# Reading a nanobody interface through side-chain replacements

The target is pleckstrin homology domain-containing family J member 1 from lampreys (Petromyzontidae), and the binder is a nanobody. All structures and binding outcomes here are computed predictions, with no affinity measurements behind them.

Target sequence: MRYNERELVSLAGQPCQRQARVQMRAWAAGKREGYKERNIKLVMNFLFYFRVDETEPVGALVLEECEVERNSLPNSNCFSLVYRGGTEQRYCFVCSSISECDEWMKLLARASYERMRRRAIGLREEIRQRTGKDPLEQYGISDESRFQLAQRKL

Starting nanobody: QVQLQESGGGLVQAGGSLRLSCAVSGSLGGDNILGWYRQAPGKQREFVASISSGGNTNYRDSVKGRFTISRDNAKNTVYLQMNSLKPEDTAVYYCNALESLSSRIRVIRFYWGQGTQVTVSS

Modelled complex:
Amino acid sequence: MRYNERELVSLAGQPCQRQARVQMRAWAAGKREGYKERNIKLVMNFLFYFRVDETEPVGALVLEECEVERNSLPNSNCFSLVYRGGTEQRYCFVCSSISECDEWMKLLARASYERMRRRAIGLREEIRQRTGKDPLEQYGISDESRFQLAQRKL
Amino acid sequence: QVQLQESGGGLVQAGGSLRLSCAVSGSLGGDNILGWYRQAPGKQREFVASISSGGNTNYRDSVKGRFTISRDNAKNTVYLQMNSLKPEDTAVYYCNALESLSSRIRVIRFYWGQGTQVTVSS
């Protein structure tokens, strides 16, 4: 497992950027589960979800290589997290309002963006340590340019 | 469906030993981690030990050298051998499992048992 279980369970109990009670469901390969009420909680690049009034997580969605999509209807109070690659996995959320949906989509997209930014900085430093050269100065590409390109996907 | 059932709890004198077992019904996919947590009255649930599918272990500092986690993949069971027990080890012990539902470890599920009481008396 790429993630340490102790750290993940501990992280689920940490102060969050945002939490809310939503209707949530999974949808894969044309099969759609029913909506369930969940408490969702954003901590770093993890979206934890819980049974209502419980402190132990049911699961976590890692905000890496995912897309945040609004429902097809304009002004929808629903958004989805979509994981592509092989069989598409989709997690749908019904918020209490259009405004809450907008806030969640913005936060989730930013959390994914910040994760990618930190990883790119780490890779840049590793290459510099091995070669003595900054690979981004070689091509004139800034961290901000890469983050803006990634953000346009959302 | 994955379900976890603990057994082996009970009352023991300080300095004694107990062995907890947790049977996992169903099949965990991909990489997984089995573990033990405990919760004393009025406290938050705390990590005790974990073991990965590859056999890597982690322990809470206060139990290192006294507790040993192991797993039997053929029996789909995780064990916690608890030696040199102290009154502060008194708690409900919960078996726990963590699995990835995707090949890239981006969708994670948690499973919890119902717990087994361990009471250590002087």
């Amino acid at each position: 497992m790429r993630y340490n279980e102790r750290e993940l369970v501990s992280l689920a109990g940490q102060p969050c950027q945002r939490q809310a009670r939503v209707q949530m469901r999974a949808w894969a390969a044309g099969k759609r589960e029913g909506y369930k009420e969940r408490n969702i909680k954003l901590v770093m690049n993890f979206l934890f979800y819980f049974r209502v009034d419980e402190t132990e997580p049911v699961g976590a969605l890692v905000l890496e290589e995912c897309e945040v999509e609004r429902n097809s209807l304009p002004n929808s109070n629903c958004f989805s997290l979509v994981y592509r690659g092989g069989t598409e996995q989709r997690y749908c959320f019904v918020c209490s309002s259009i405004s809450e949906c907008d806030e969640w989509m913005k936060l989730l997209a930013r959390a994914s963006y910040e994760r990618m930014r930190r990883r790119a900085i780490g890779l840049r430093e590793e290459i510099r340590q091995r070669t003595g050269k900054d690979p981004l100065e070689q091509y004139g590409i800034s961290d901000e340019s890469r983050f803006q390109l990634a953000q346009r996907k959302l | 469906q994955v379900q976890l059932q603990e057994s082996g709890g009970g009352l023991v004198q300080a300095g004694g030993s107990l062995r907890l077992s947790c049977a996992v019904s169903g099949s965990l996919g991909g990489d997984n981690i089995l573990g033990w947590y405990r919760q004393a009255p009025g406290k938050q649930r705390e990590f005790v030990a974990s073991i990965s599918s590859g056999g890597n272990t982690n322990y809470r500092d206060s139990v290192k050298g006294r507790f040993t986690i192991s797993r039997d993949n053929a029996k789909n069971t995780v064990y916690l051998q608890m030696n040199s027990l102290k009154p502060e080890d008194t708690a409900v012990y919960y078996c726990n499992a963590l699995e990835s539902l995707s090949s890239r470890i981006r969708v994670i599920r948690f499973y919890w048992g119902q717990g087994t009481q361990v009471t250590v008396s002087s």

Numbering runs sequentially along each chain, without an antibody numbering scheme.

The nanobody's CDR3 loop lies along a target strand, with binder R106, I108 and F110 making backbone hydrogen bonds to target V62, A60 and V58, respectively. CDR1 meets the target's N-terminus. In the framework, binder Y37 and F47 rest against a target helix, while R45 forms a salt bridge with target E56.

## Trial 1: N32F

N32F is predicted to weaken affinity for the target. In CDR1, N32 only grazes target M1, and phenylalanine finds no steady partner. Binder D31 and I33 lose their contacts with M1, while S50 gains a hydrogen bond to target E5. These mixed changes offer no clear explanation.

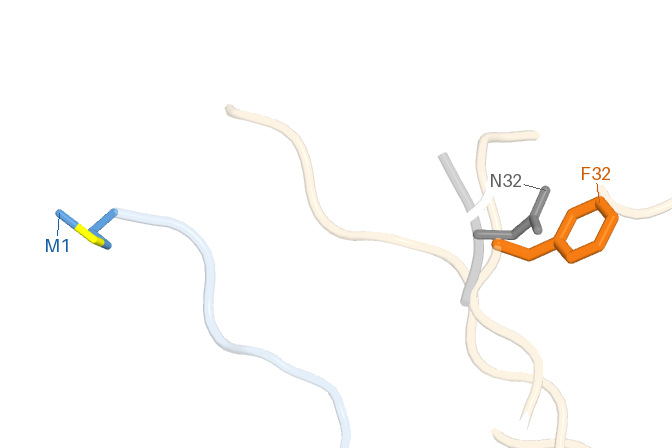
N32F near target M1, with the old side chain in gray, the new one in orange and target residues in blue. In every panel, a dashed line is a polar contact in that particular model; the text goes by what most predictions agree on, which may be fewer bonds.

## Trial 2: L98Y

For L98Y, predicted binding holds steady versus the running best. In CDR3, leucine rests against target M1 and E5. Tyrosine instead meets target A28 and hydrogen-bonds to Y91 in a different pose, so the tie says little about its fit at the original site. Leucine stays.

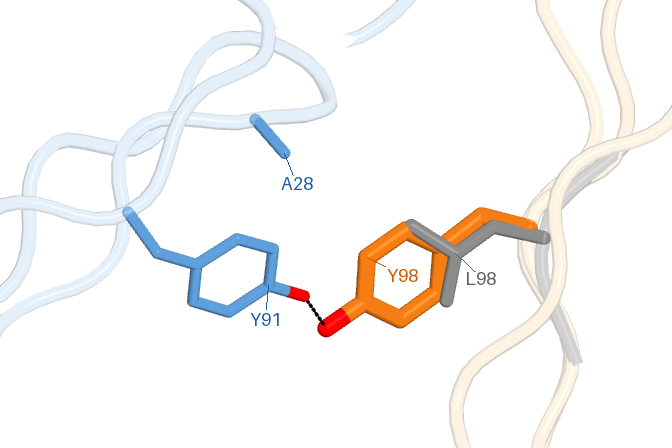
L98Y with target A28 and Y91, the old binder overlaid on the new pose.

## Trial 3: F110L

With F110L, the binder is predicted to grip the target far worse. The CDR3 phenylalanine nestles among target L8, V9, P57, V58 and G59, a largely nonpolar patch where helix meets strand. Leucine ends up against target Q89 in another pose, suggesting that it cannot replace the broad ring as an anchor.

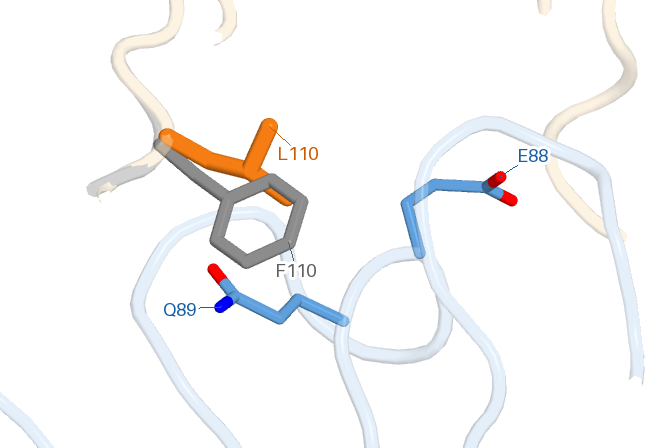
F110L with target E88 and Q89, the old binder overlaid on the new pose.

## Trial 4: R104K

The binder carrying R104K is expected to roughly match the running best in binding. The CDR3 arginine forms a salt bridge with target E65, whereas lysine keeps the charge but only brushes target R2. That bridge therefore seems to contribute little. The running best retains arginine.

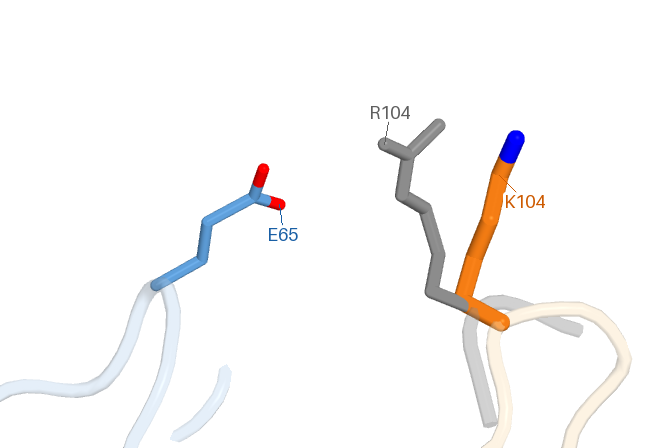
R104K beside target E65.

## Trial 5: S50V

S50V greatly weakens predicted affinity. This CDR2 serine sits at the edge of contact with target E5, and valine makes no lasting contact. The pose shifts, and binder D31 loses its hold on target M1. A branched, nonpolar group may suit this spot beside a carboxylate less well than a small hydroxyl.

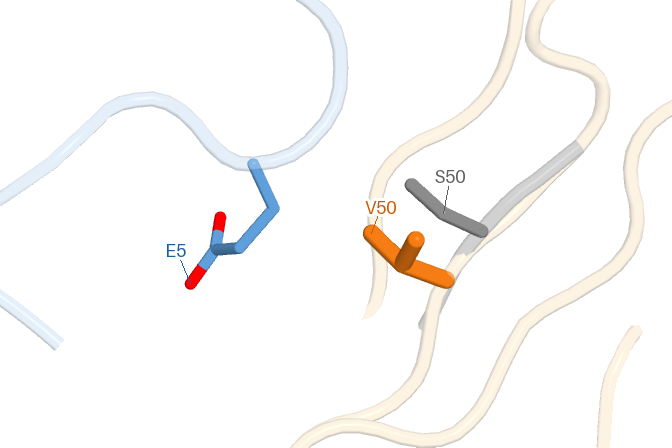
S50V near target E5.

## Trial 6: F110I

For F110I, predicted binding deteriorates sharply versus the running best. No reliable pose emerges, so there are no new contacts to interpret. Isoleucine is hydrophobic, but it probably cannot cover the target patch around L8 and V9 as phenylalanine does.

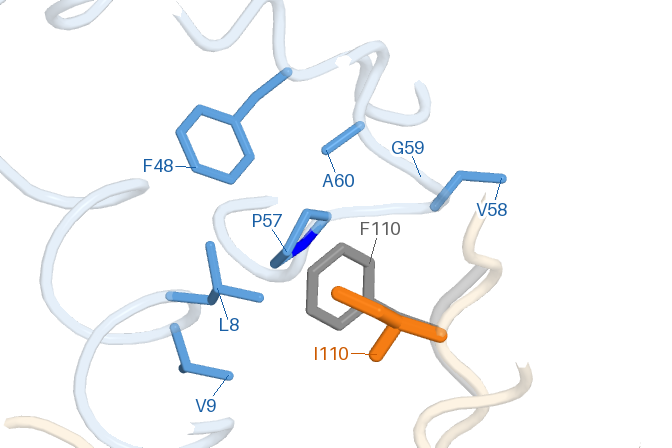
F110I overlaid on the earlier pose, with target L8, V9, F48 and P57 through A60.

## Trial 7: S50Q and R109S

With S50Q and R109S, the binder is expected to grip the target far worse. Glutamine trades serine's faint contact with target E5 for a hydrogen bond to the target R6 backbone. In CDR3, R109 skims target Y49, V58 and G59, and serine skims only the latter two. Binder R104 also loses its salt bridge. Neither replacement can be blamed individually, but a new hydrogen bond evidently does not guarantee a gain.

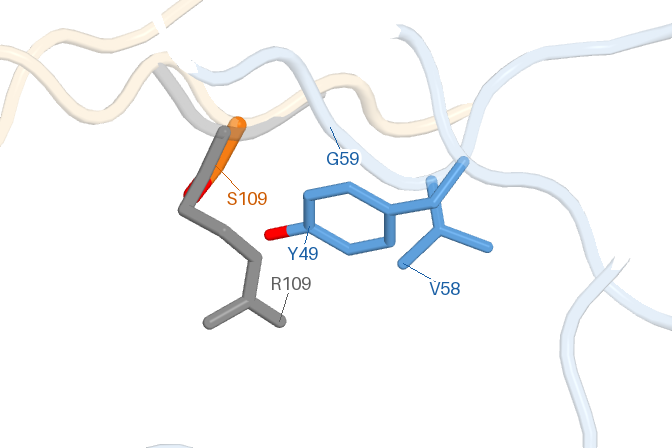
R109S with target Y49, V58 and G59.

## Trial 8: F110V

The binder carrying F110V is predicted to underperform the running best in binding. The ring's packing and the backbone hydrogen bond to target V58 give way to a different pose, in which valine merely grazes target Q89. Again, an aliphatic side chain seems unable to hold the original arrangement.

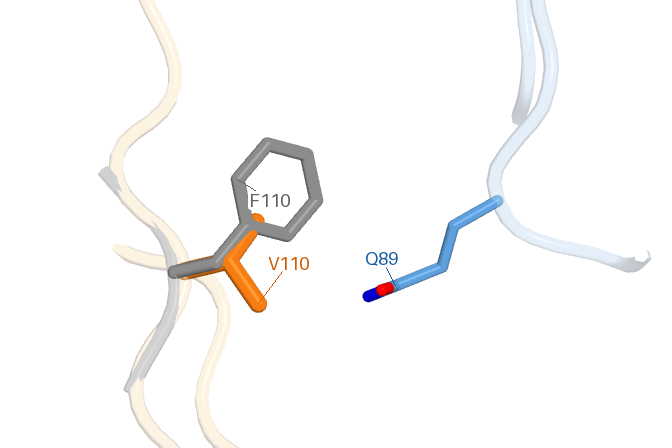
F110V with target Q89, the old binder overlaid on the new pose.

## Trial 9: F110K

F110K is predicted to weaken affinity severely. The variant has no dependable pose. Lysine removes the ring and would bring a charge into the target's nonpolar patch, both plausible costs.

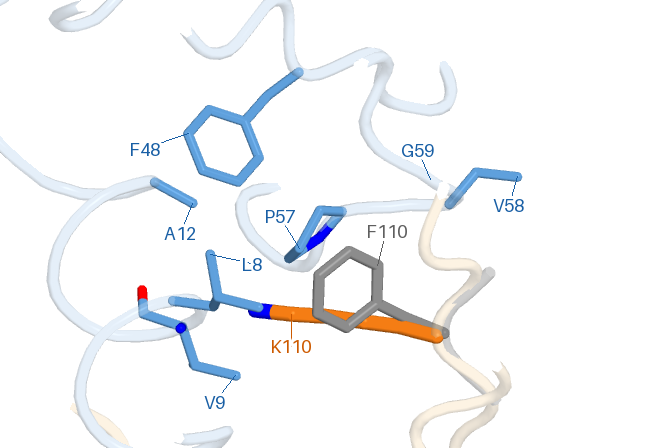
F110K overlaid on the earlier pose, with target L8, V9, A12, F48, P57, V58 and G59.

## Trial 10: N32Y and S102T

For N32Y with S102T, modelled binding holds about steady. Position 32 remains in marginal contact with target M1, as does CDR3 position 102 with target Q89. Binder S50 gains a hydrogen bond to target E5 while D31 loses its bond to M1. Similar changes accompany N32F, so the contacts do not explain the different outcomes. Neither replacement is kept.

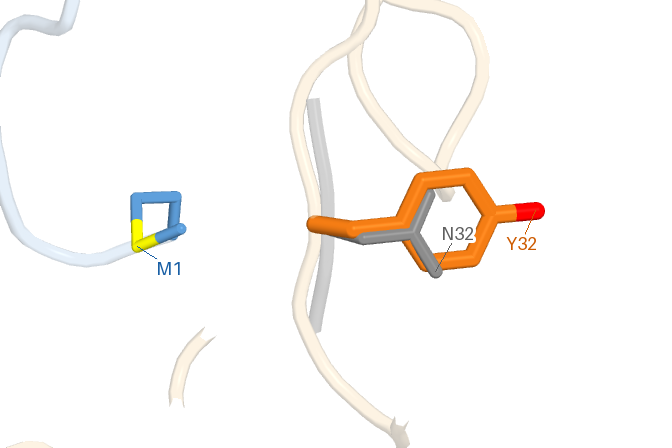
N32Y beside target M1.

## Trial 11: R106Q

With R106Q, the binder is predicted to grip the target better. Glutamine preserves this CDR3 position's backbone pairing with target V62 and its packing against Y83, and adds a hydrogen bond to the target E64 backbone. Although that loop is acidic, a shorter, neutral amide may fit its backbone better than arginine does. R106Q enters the running best.

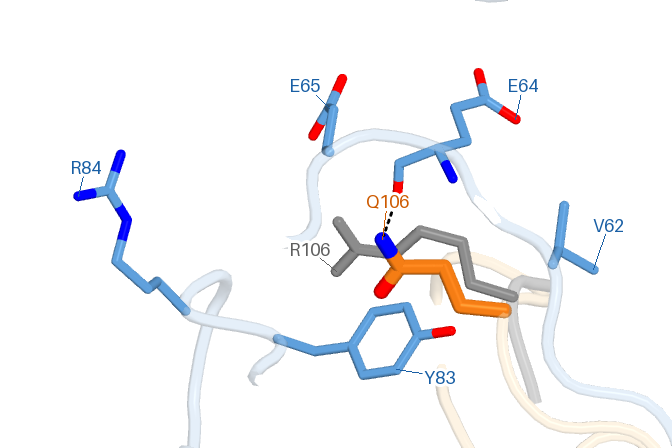
R106Q with target V62, E64, E65, Y83 and R84.

## Trial 12: I33T

The binder carrying I33T is expected to bind about as well as the running best. In CDR1, isoleucine touches target M1 and E5, while the smaller, more polar threonine keeps only E5. Binder F110 gains contact with target F48. The M1 contact appears dispensable, but the running best is unchanged.

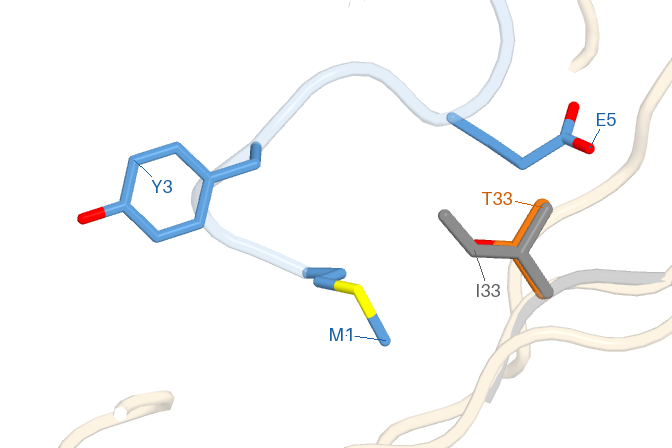
I33T with target M1, Y3 and E5.

## Trial 13: I105G

I105G improves predicted affinity. The CDR3 isoleucine lies against target M1, R2 and Y3, whereas glycine only skims Y3 and V62. Meanwhile, binder Q106 gains a hydrogen bond to the target E65 backbone, and R109 settles against target V58. Less bulk or more backbone freedom may let the loop seat better. I105G joins R106Q in the running best.

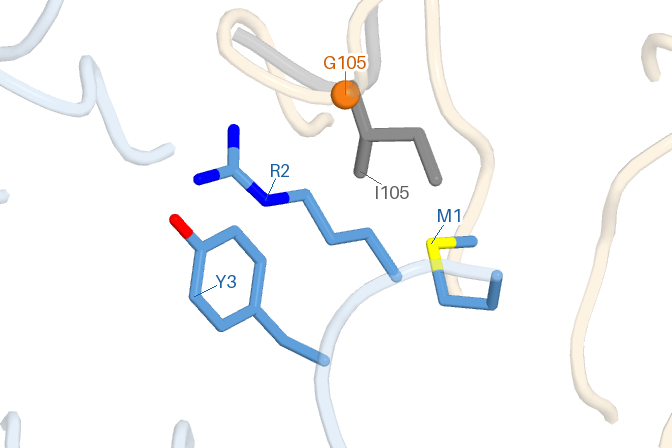
I105G with target M1, R2 and Y3.

## Trial 14: S100Y

For S100Y, predicted binding stays level with the running best. In CDR3, serine touches target M1, while tyrosine leans on R2 and hydrogen-bonds to the Y3 backbone. Binder D31 gains a salt bridge with target R2, but both D31 and I33 let go of M1. Gains and losses may cancel, and the replacement is not adopted in this trial.

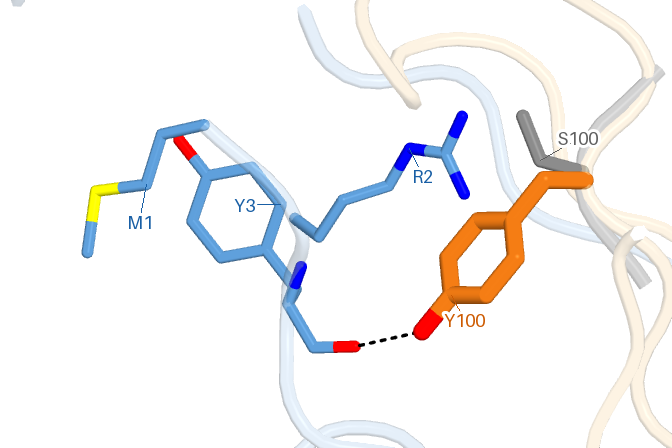
S100Y with target M1, R2 and Y3.

## Trial 15: E99P

With E99P, the binder is predicted to grip the target far worse. This CDR3 glutamate hardly reaches target M1, yet the proline variant yields no trustworthy pose. Lost contacts cannot account for that. Proline restricts the backbone and removes its NH donor, which may disrupt the loop's shape.

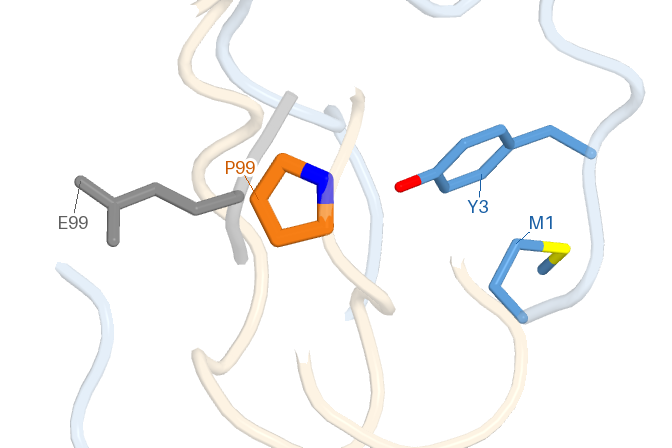
E99P with target M1 and Y3.

## Trial 16: I33T and S100Y

The binder carrying I33T and S100Y is predicted to outperform the running best in binding. T33 keeps contact with target E5 and releases M1. Y100 exchanges serine's M1 contact for packing against target R2 and Y3, plus a hydrogen bond to the Y3 backbone. Binder R109 gains a hydrogen bond to target Y49, and I108 packs against target A60, although D31 loses its M1 contacts and R104 its backbone bond to R2.

Each replacement is neutral alone, though I33T was tried before I105G was present. Perhaps the smaller threonine helps the target's N-terminus settle around the tyrosine. Both are carried forward.

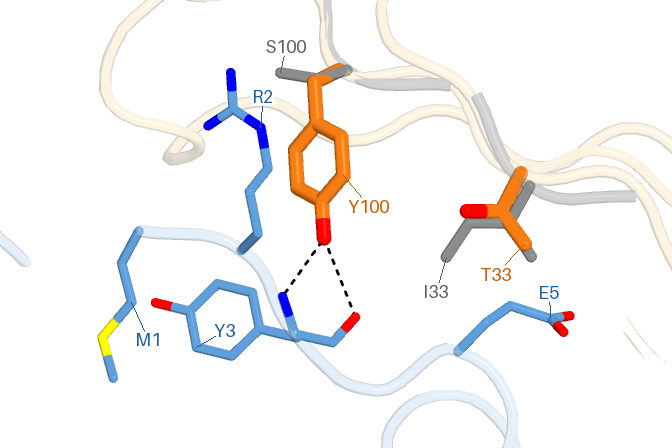
I33T and S100Y with target M1, R2, Y3 and E5.

## The resulting design

The best design combines I33T, S100Y, I105G and R106Q. It is predicted to bind far better than the starting nanobody, with a confidently modelled interface.

Final nanobody: QVQLQESGGGLVQAGGSLRLSCAVSGSLGGDNTLGWYRQAPGKQREFVASISSGGNTNYRDSVKGRFTISRDNAKNTVYLQMNSLKPEDTAVYYCNALEYLSSRGQVIRFYWGQGTQVTVSS

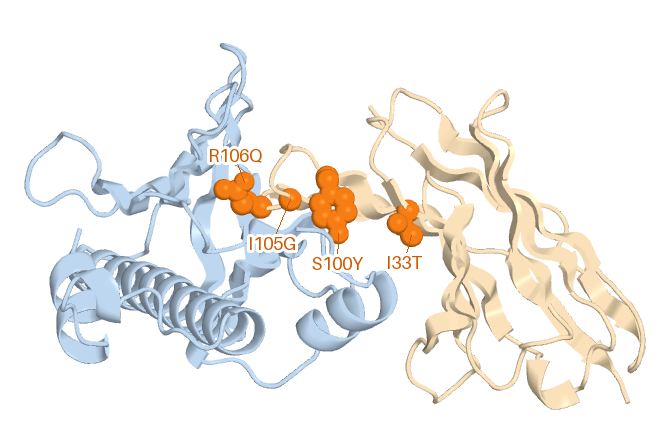
The whole final complex, with the target in pale blue, the binder in pale orange and side chains that differ from the start as orange spheres.

## What this target wants

The predictions favor a CDR3 that pairs with the target's V58–V62 strand through binder positions 106, 108 and 110. Phenylalanine at 110 is the clearest requirement, covering the patch around target L8 and V9. Hydrophobic V107 and I108 pack nearby, though neither was varied.

They also favor glutamine at binder position 106 to reach the target's E64–E65 backbone, glycine at 105, and tyrosine at 100 against target R2 and Y3 when accompanied by threonine at 33. Serine remains the safest choice at 50.

The predictions argue against aliphatic residues or lysine at binder position 110, proline at 99, valine at 50, phenylalanine at 32, and the S50Q and R109S pair. Packing against target M1 and the salt bridge to target E65 appear negotiable.